# Shaping a minibinder against a heme-binding protein

How does a small helical protein grip a surface where oily side chains lie among polar groups? The site on this heme-binding protein mixes leucines and a phenylalanine with amides, a hydroxyl and exposed backbone. Covering nonpolar surface is generally favorable, but a polar group that gives up its water needs a new partner.

Target sequence: MSTTAVTPLTTQDAEALVTAAHHAAEAAGVTVSVTVLDAGGHLLAFRRDDRAVLISGETSTRKAYTALQLNAPTADLVDAVQPGGLFHTLPTALDRPLLFLAGGVPVHREGRLIGAIGVGGGAPDQDHGFASAAVRALA

Starting binder sequence: DEEERRRRRRAMRFARELAREAEELEKRVSNPRDRRRLRSGARLVLRAAEGGSPLFEVIVRLFERFMRRLRRRR

A model of the two together, with the target as the first chain:
């Protein structure tokens, strides 16, 4: 038996997540970038809509990384890192940049963290919705 | 890889214990904002441990400091 064995996030999974997030954004009339990272934080898939603002590629990646490292949607973390928040020093805690802005969502399989998706380019709450829709569609 | 699994198990045990302490402390805290911060902070500690977060020790340190402040308020 393997208590740690769960199917890792595959390239096919990552492509499906990217497609689903872009589909949700297109339905809302929003152009985005989408990043999918595996459990180790390595890039599995990325796609930027040709018309998405250029910084959205970087923000989508940082949101995915942040969601992965904290195992939580970045939408849930925004208040905690504000001045006066319990975790206000977290944004500068790692060398690799974090971004505490909605749009990053962890991906789980059988209750285990297998990766994360990040969406940038829309309003933060829209980006969160697109990322969440993609995760729900993955099943 | 085996060492990573052991590290995660230790982190999870510690996180669960800290969450239990936070739950007990919440019973003595009347300020609604502080009670909410205890619950959300404990949840984050658990999620960071579960995910093997490189931020786990920083999160624990910050949460423990917060808990110590609440305990001193009587």
């Amino acid at each position: 038996m393997s208590t740690t064995a769960v199917t890792p996030l595959t390239t096919q999974d990552a492509e499906a997540l990217v497609t689903a997030a872009h589909h949700a954004a297109e339905a809302a009339g929003v152009t985005v970038s989408v990043t999918v990272l595996d459990a180790g934080g390595h890039l599995l898939a990325f796609r930027r809509d040709d018309r998405a603002v250029l910084i959205s590629g970087e923000t989508s990646t940082r949101k995915a990384y942040t969601a992965l490292q904290l195992n939580a949607p970045t939408a849930d973390l925004v208040d905690a890192v504000q001045p006066g928040g319990l975790f206000h020093t977290l944004p500068t805690a790692l060398d690799r940049p974090l971004l505490f802005l909605a749009g990053g969502v962890p991906v789980h399989r059988e209750g285990r963290l297998i990766g994360a998706i990040g969406v940038g380019g829309g309003a933060p709450d829209q980006d969160h919705g697109f990322a969440s829709a993609a995760v729900r569609a993955l099943a | 890889d085996e060492e990573e699994r052991r590290r995660r198990r230790r982190a999870m045990r510690f996180a669960r214990e800290l969450a239990r302490e936070a739950e007990e402390l919440e019973k003595r805290v009347s300020n609604p904002r502080d009670r909410r911060r205890l619950r959300s902070g404990a949840r984050l500690v658990l999620r960071a441990a579960e995910g093997g977060s490189p931020l786990f020790e920083v999160i624990v340190r910050l949460f423990e400091r917060f808990m110590r402040r609440l305990r001193r308020r009587r």

The 74-residue binder meets the target through helix 2, helix 3 and the loop between them. Each candidate adds mutations to the baseline, the best binder so far. All structures and outcomes here are computed predictions, with nothing measured at the bench.

## 1. What does L55E/F66L do to binding?

Prediction: A large loss. In binder helix 3, Leu55 rests against the target's Leu70, Leu90, Ala93 and Leu94, while Phe66 meets target Leu86. The mutant cannot be placed reliably, so its contacts are unknown. Burying a charge among leucines is a plausible cost, although this pair cannot separate the two mutations.

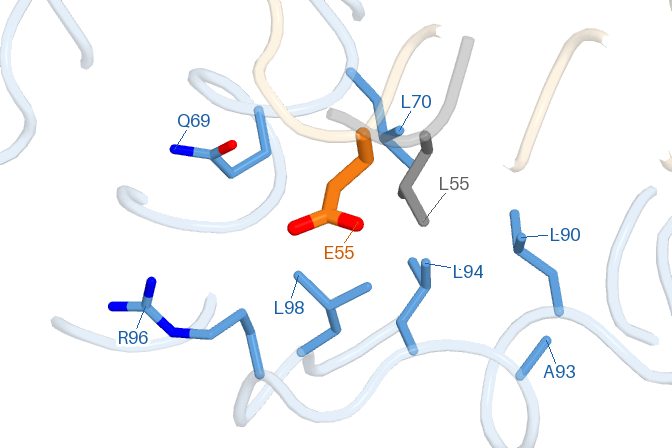
L55E is shown near target Leu70, Leu90 and Leu94, with the old side chain gray, the new one orange and target residues blue. These views use one predicted model apiece and draw its polar contacts as dashes; the description keeps to bonds found in a majority of the models.

## 2. How does E50A/L55S fare?

Prediction: It is expected to bind far more weakly, and no dependable complex emerges. Binder Glu50, in helix 2, only grazes target Asn71 and Gly111. Suspicion therefore falls on position 55, where a small, polar serine cannot cover the surface that leucine does.

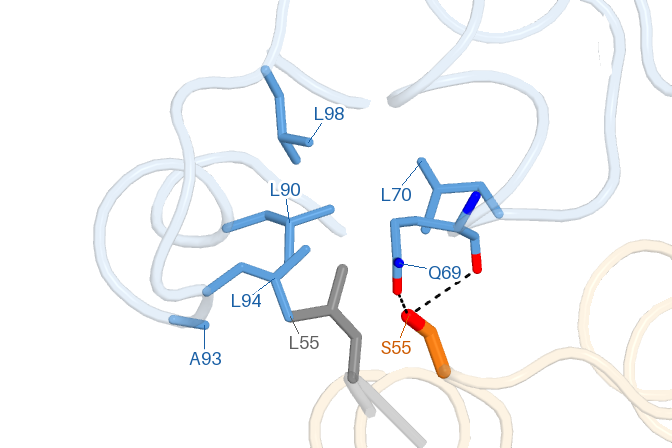
L55S is shown with target Leu70, Leu90, Ala93 and Leu94.

## 3. What follows from M12L/L62D?

Prediction: A large gain, making this the baseline. In binder helix 3, Asp62 keeps leucine's contact with target Phe87 and adds a hydrogen bond to target Thr89, whose hydroxyl is a natural partner for a carboxylate. Binder Val58 and Phe63 also gain contact with target Leu90 and Phe87, respectively. Position 12, in helix 1, has no lasting target contact either way, so Asp62 is the likelier contributor.

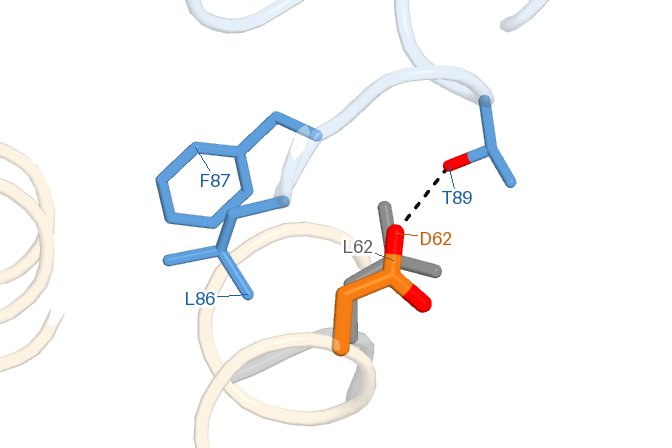
L62D appears beside target Leu86, Phe87 and Thr89.

## 4. Does G41Y/D62S tighten or loosen the grip?

Prediction: The pair is expected to weaken binding sharply. Binder Gly41, in helix 2, scarcely reaches the target, whereas tyrosine lies against its Ala80, Leu86 and Phe87. Binder Ser62 touches target Leu86 and Phe87 but lacks the hydrogen bond to Thr89, and binder Phe63 leaves Phe87. The missing bond, crowding by tyrosine, or both may outweigh the added contact.

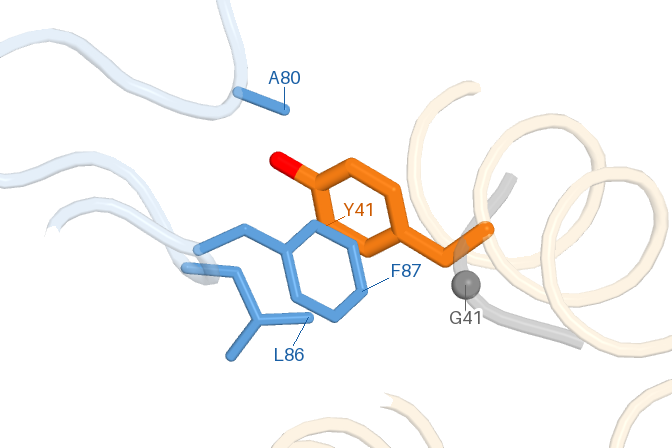
G41Y is drawn with target Ala80, Leu86 and Phe87.

## 5. What happens with A48L/E50D/F63L?

Prediction: Much weaker binding. In binder helix 2, Leu48 reaches target Leu70 more fully than alanine, and Asp50 gives up a faint touch on target Asn71. In helix 3, the Phe63 ring covers target Leu86 and Phe87, which leucine only skims. Losing that ring may be the main cost.

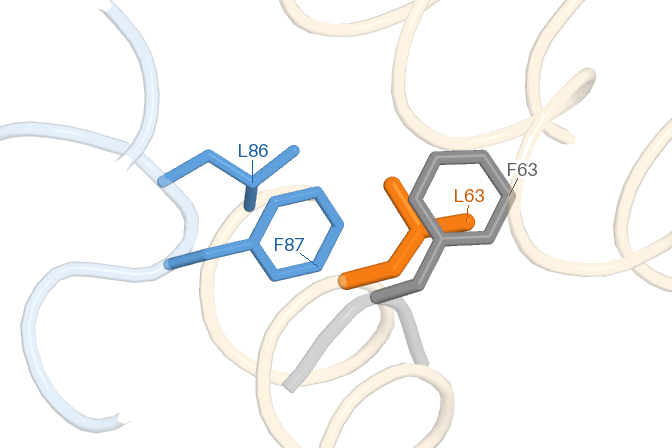
F63L is shown beside target Leu86 and Phe87.

## 6. How does L55Q/F66W compare with the baseline?

Prediction: A large loss, with no trustworthy binding arrangement. Glutamine puts a polar amide where binder Leu55 meets the target's leucines, which hints that even an uncharged polar group is unwelcome. The bulkier tryptophan may also fit poorly beside target Leu86.

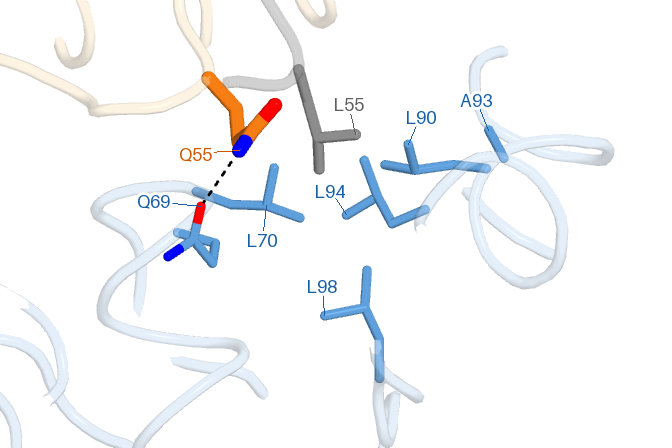
L55Q appears with target Leu70, Leu90 and Leu94.

## 7. What is the effect of A48V/I59V?

Prediction: The pair is expected to strengthen binding, and both mutations carry forward. Binder Val48 settles against target Leu70, which alanine hardly reaches, while Val59 in helix 3 retains isoleucine's contacts with target Phe87 and Leu90. Binder Ser53, in the loop, gains a hydrogen bond to target Gln69, although binder Pro54 leaves Gln69 and Leu55 leaves target Leu90 and Ala93. The two size changes may together seat the helices better.

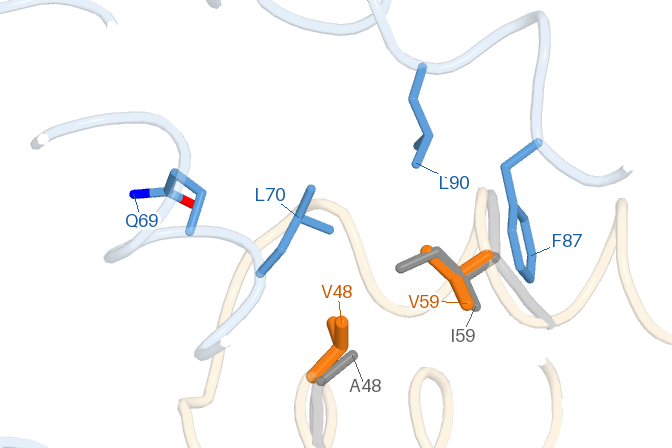
I59V and A48V are shown with target Gln69, Leu70, Phe87 and Leu90.

## 8. Where does L55T/F66L lead?

Prediction: To a large loss. Binder Thr55 still touches target Leu70 and Leu94 and adds a hydrogen bond to the backbone of Gln69. Binder Leu66 stays on target Leu86, while Phe63 slips off target Phe87. These modest shifts do not readily explain so large a drop.

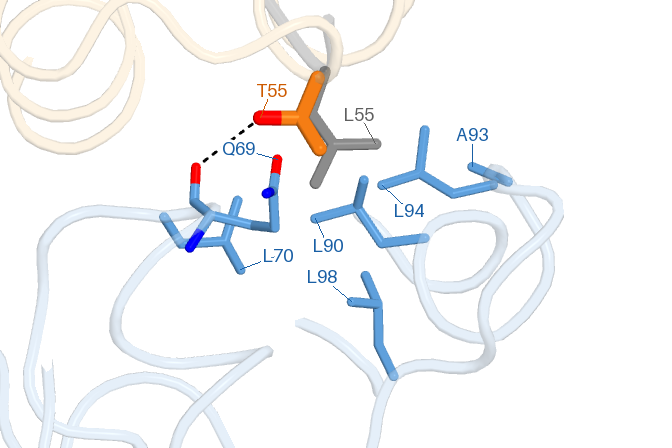
L55T is drawn near target Gln69, Leu70 and Leu94.

## 9. What does R47H/F66I change?

Prediction: Binding weakens greatly, and the binder's placement becomes uncertain. Binder Arg47, in helix 2, lies along target Asn71 and hydrogen-bonds with it, including to its backbone. The shorter histidine may not reproduce that reach, though isoleucine replacing the ring beside target Leu86 could also contribute.

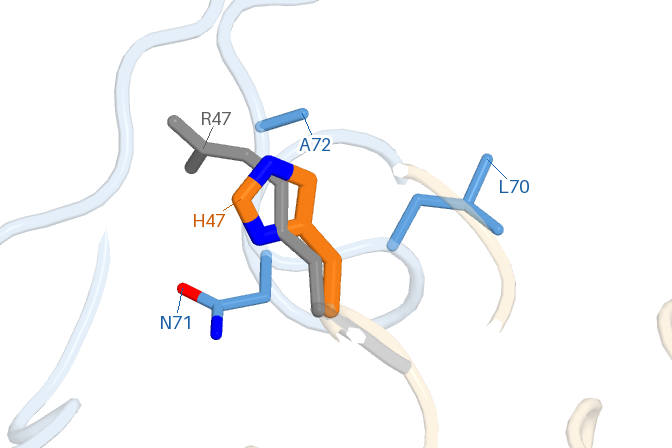
R47H appears beside target Leu70, Asn71 and Ala72.

## 10. How does E26L/L55A/F63L perform?

Prediction: It is expected to bind much more weakly. Binder Ala55 keeps target Leu94 but loses Leu70, and binder Leu63 again only brushes target Leu86 and Phe87. Position 26, in helix 1, stays outside the interface. A hydrogen bond from binder Arg61 to target Thr89 appears, while that from Arg47 to the target's Asn71 backbone disappears. Thinner nonpolar packing is a reasonable explanation.

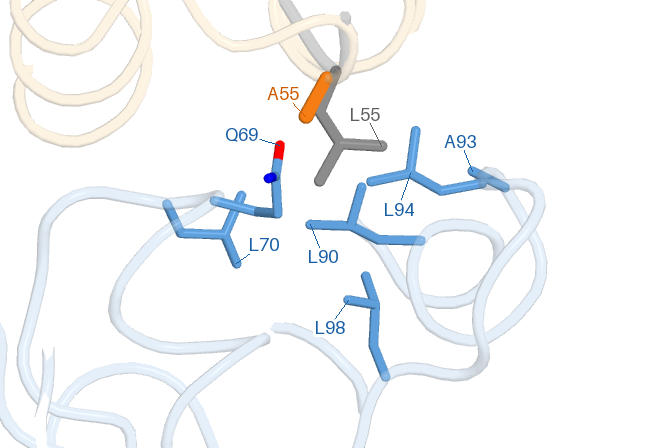
L55A is shown with target Leu70, Leu90 and Leu94.

## 11. Does G51Y/L55H help or hurt?

Prediction: A large loss. At the end of binder helix 2, Tyr51 reaches far beyond glycine, meeting target Leu68, Gln69 and Leu113 and hydrogen-bonding to the target's Ala39 backbone. Binder His55 adds target Gln69, Leu90 and Leu98 to leucine's neighbors. The wider contact does not explain the loss, but burying a polar ring might.

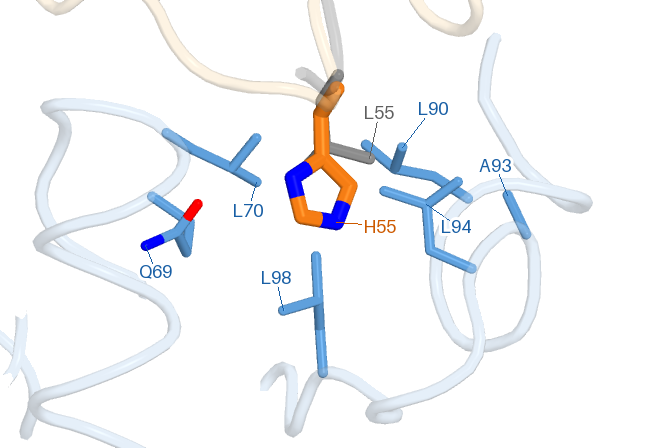
L55H is drawn with target Gln69, Leu70, Leu90, Leu94 and Leu98.

## 12. What comes of F63W/F66L?

Prediction: The pair is expected to weaken binding substantially. Binder Trp63 loses target Phe87 and hardly meets Leu86, while binder Leu66 maintains its Leu86 contact. Both a larger and a smaller replacement for Phe63 make poorer contact, suggesting that shape matters here beyond oiliness.

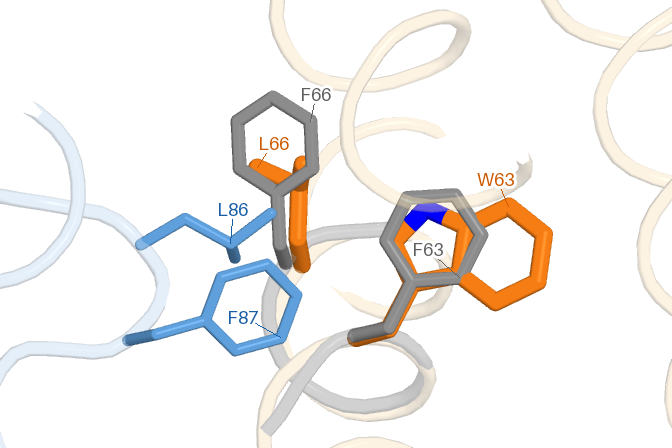
F63W and F66L appear with target Leu86 and Phe87.

## 13. How does E3D/S40Q/V58H fare?

Prediction: Tighter binding, so this becomes the baseline. Binder His58, in helix 3, preserves valine's contacts with target Leu90 and Ala93 and hydrogen-bonds to Thr89. In helix 2, Gln40 bonds to the target's Asp76 backbone, where serine has no stable contact. Binder Leu55 trades target Leu70 for Gln69 and Leu90, and position 3 remains outside the interface. Either new hydrogen bond could contribute.

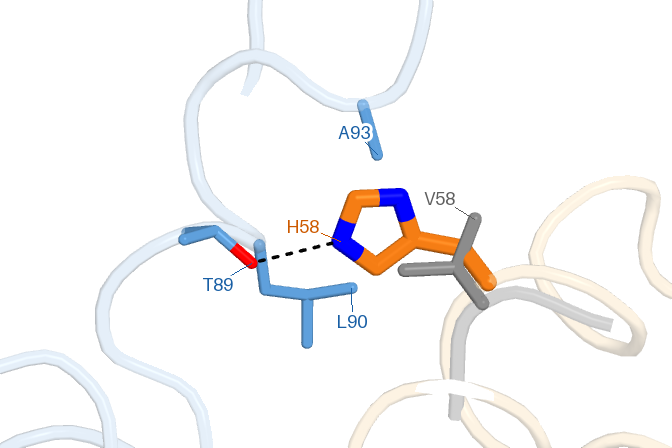
V58H is shown beside target Thr89, Leu90 and Ala93.

## 14. What does R37M/L55H do?

Prediction: A large loss. In binder helix 2, methionine exchanges Arg37's hydrogen bond to the target's Gly84 backbone for contact with Leu86. Binder His55 again sits among the target's leucines, and binder Ser53 loses packing and a hydrogen bond with target Gln69. Ser53 loosens in both His55 candidates, so the ring may disturb the neighboring loop.

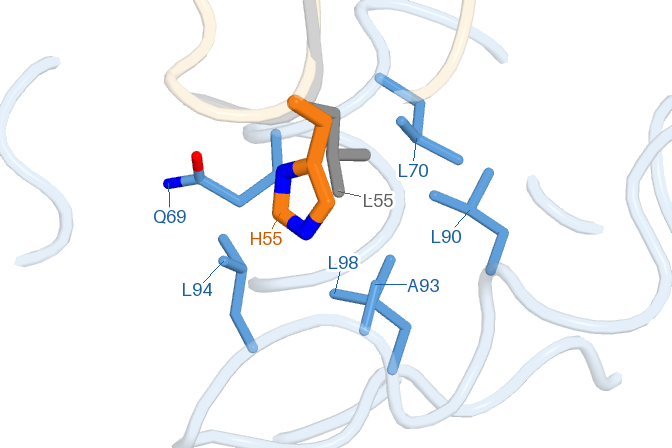
L55H appears near target Gln69, Leu70, Leu90 and Leu94.

## 15. Which way does L55M/H58N/F66M move binding?

Prediction: It is expected to weaken binding greatly. Binder Asn58 lacks histidine's bond to target Thr89 and only grazes Leu90 and Ala93. Binder Met55 adds target Leu70 and Leu98, and Met66 stays on target Leu86. Position 58 shows the clearest damage, although immobilizing flexible methionines may also carry a cost.

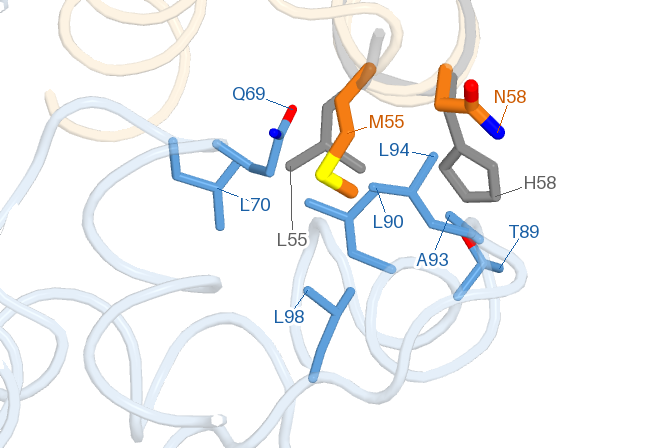
L55M and H58N are drawn with target Leu70, Thr89, Leu90, Ala93 and Leu94.

## 16. What happens with L44F/S53N/L55E?

Prediction: Far weaker binding, with no reliable complex to inspect. In the baseline, binder Leu44 in helix 2 fits among target Leu70, Leu77 and Phe87, and binder Ser53 bonds to target Gln69. Phenylalanine could crowd the first site, asparagine could upset the second, and Glu55 again brings charge to the target's leucines.

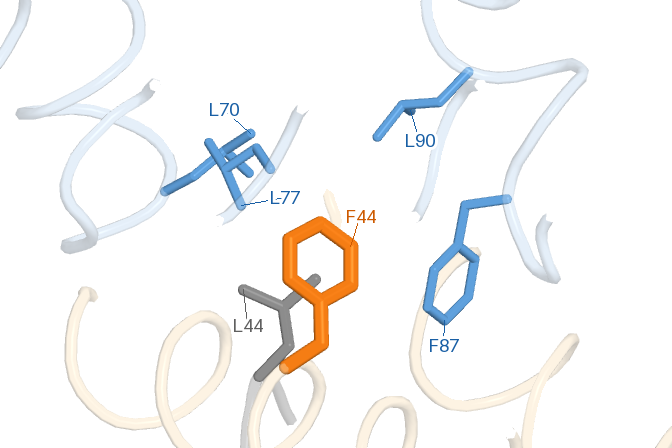
L44F is shown with target Leu70, Leu77, Phe87 and Leu90.

## 17. How does V48S/L55Y/V59F compare?

Prediction: It is expected to bind more weakly, though the drop is less severe than earlier losses. Binder Ser48 nearly loses target Leu70, while Tyr55 and Phe59 both extend onto it. Binder Ser53 and Pro54 give up contacts with target Gln69. The aromatic rings may partly compensate for a less well seated loop.

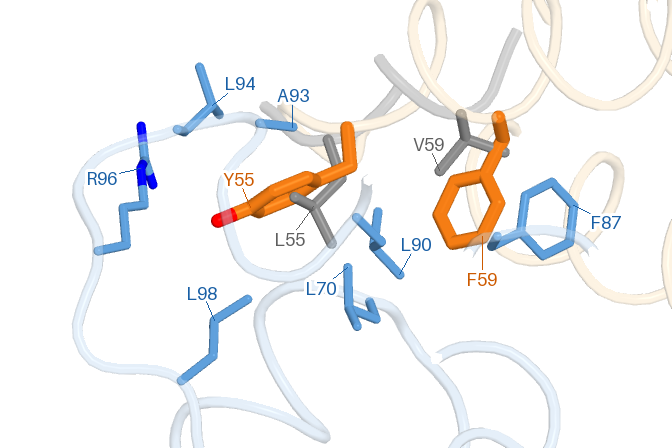
L55Y and V59F appear with target Leu70, Phe87, Leu90 and Leu94.

## 18. What follows from R37K/R65K/F66L?

Prediction: Essentially unchanged binding, so the baseline stays. Binder Lys37 preserves the bond to the target's Gly84 backbone and adds contact with Leu86. Position 65, in helix 3, has no persistent target contact, and Leu66 still meets target Leu86. This apparent tolerance of F66L suggests that the accompanying mutations drive the losses in candidates 1, 8 and 12, although those baselines differ.

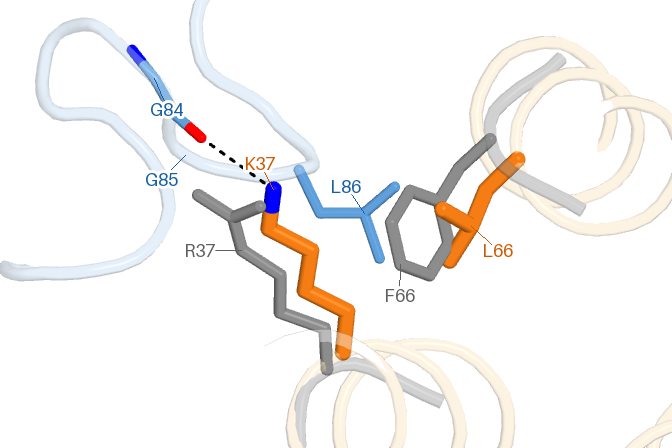
R37K and F66L are shown with target Gly84, Gly85 and Leu86.

## What this target asks of a binder

The best design is candidate 13, which carries E3D/M12L/S40Q/A48V/V58H/I59V/L62D. Its interface is modelled with confidence, and it is predicted to bind far more tightly than the start.

Final binder sequence: DEDERRRRRRALRFARELAREAEELEKRVSNPRDRRRLRQGARLVLRVAEGGSPLFEHVVRDFERFMRRLRRRR

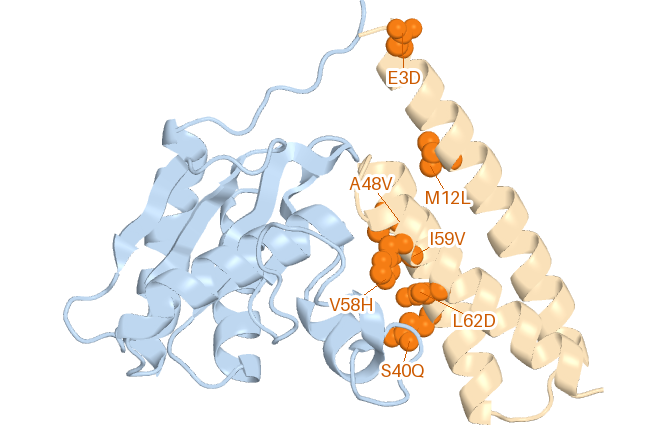
The final complex shows the target in pale blue and the binder in pale orange, with side chains that differ from the start as orange spheres.

The predictions favor a closely fitted nonpolar center, with binder Leu44, Val48, Leu55 and Val59 covering target Leu70, Leu77, Phe87, Leu90 and Leu94. Beside target Leu86, they favor phenylalanine at binder position 63 and accept phenylalanine or leucine at 66.

Around that center, they favor polar residues that reach a partner. Binder His58 and Asp62 bond to target Thr89, Ser53 to target Gln69, and Arg47 to target Asn71. Binder Gln40 and an arginine or lysine at 37 reach the target backbone at Asp76 and Gly84, respectively.

Because the mutations come in groups, each preference is an inference. Still, every candidate that replaces Leu55 or Phe63, or removes a hydrogen bond to target Thr89, is a predicted loss. The predictions favor avoiding those changes, especially charged or small polar residues at 55, and give no support to adding bulk merely to touch more of the target.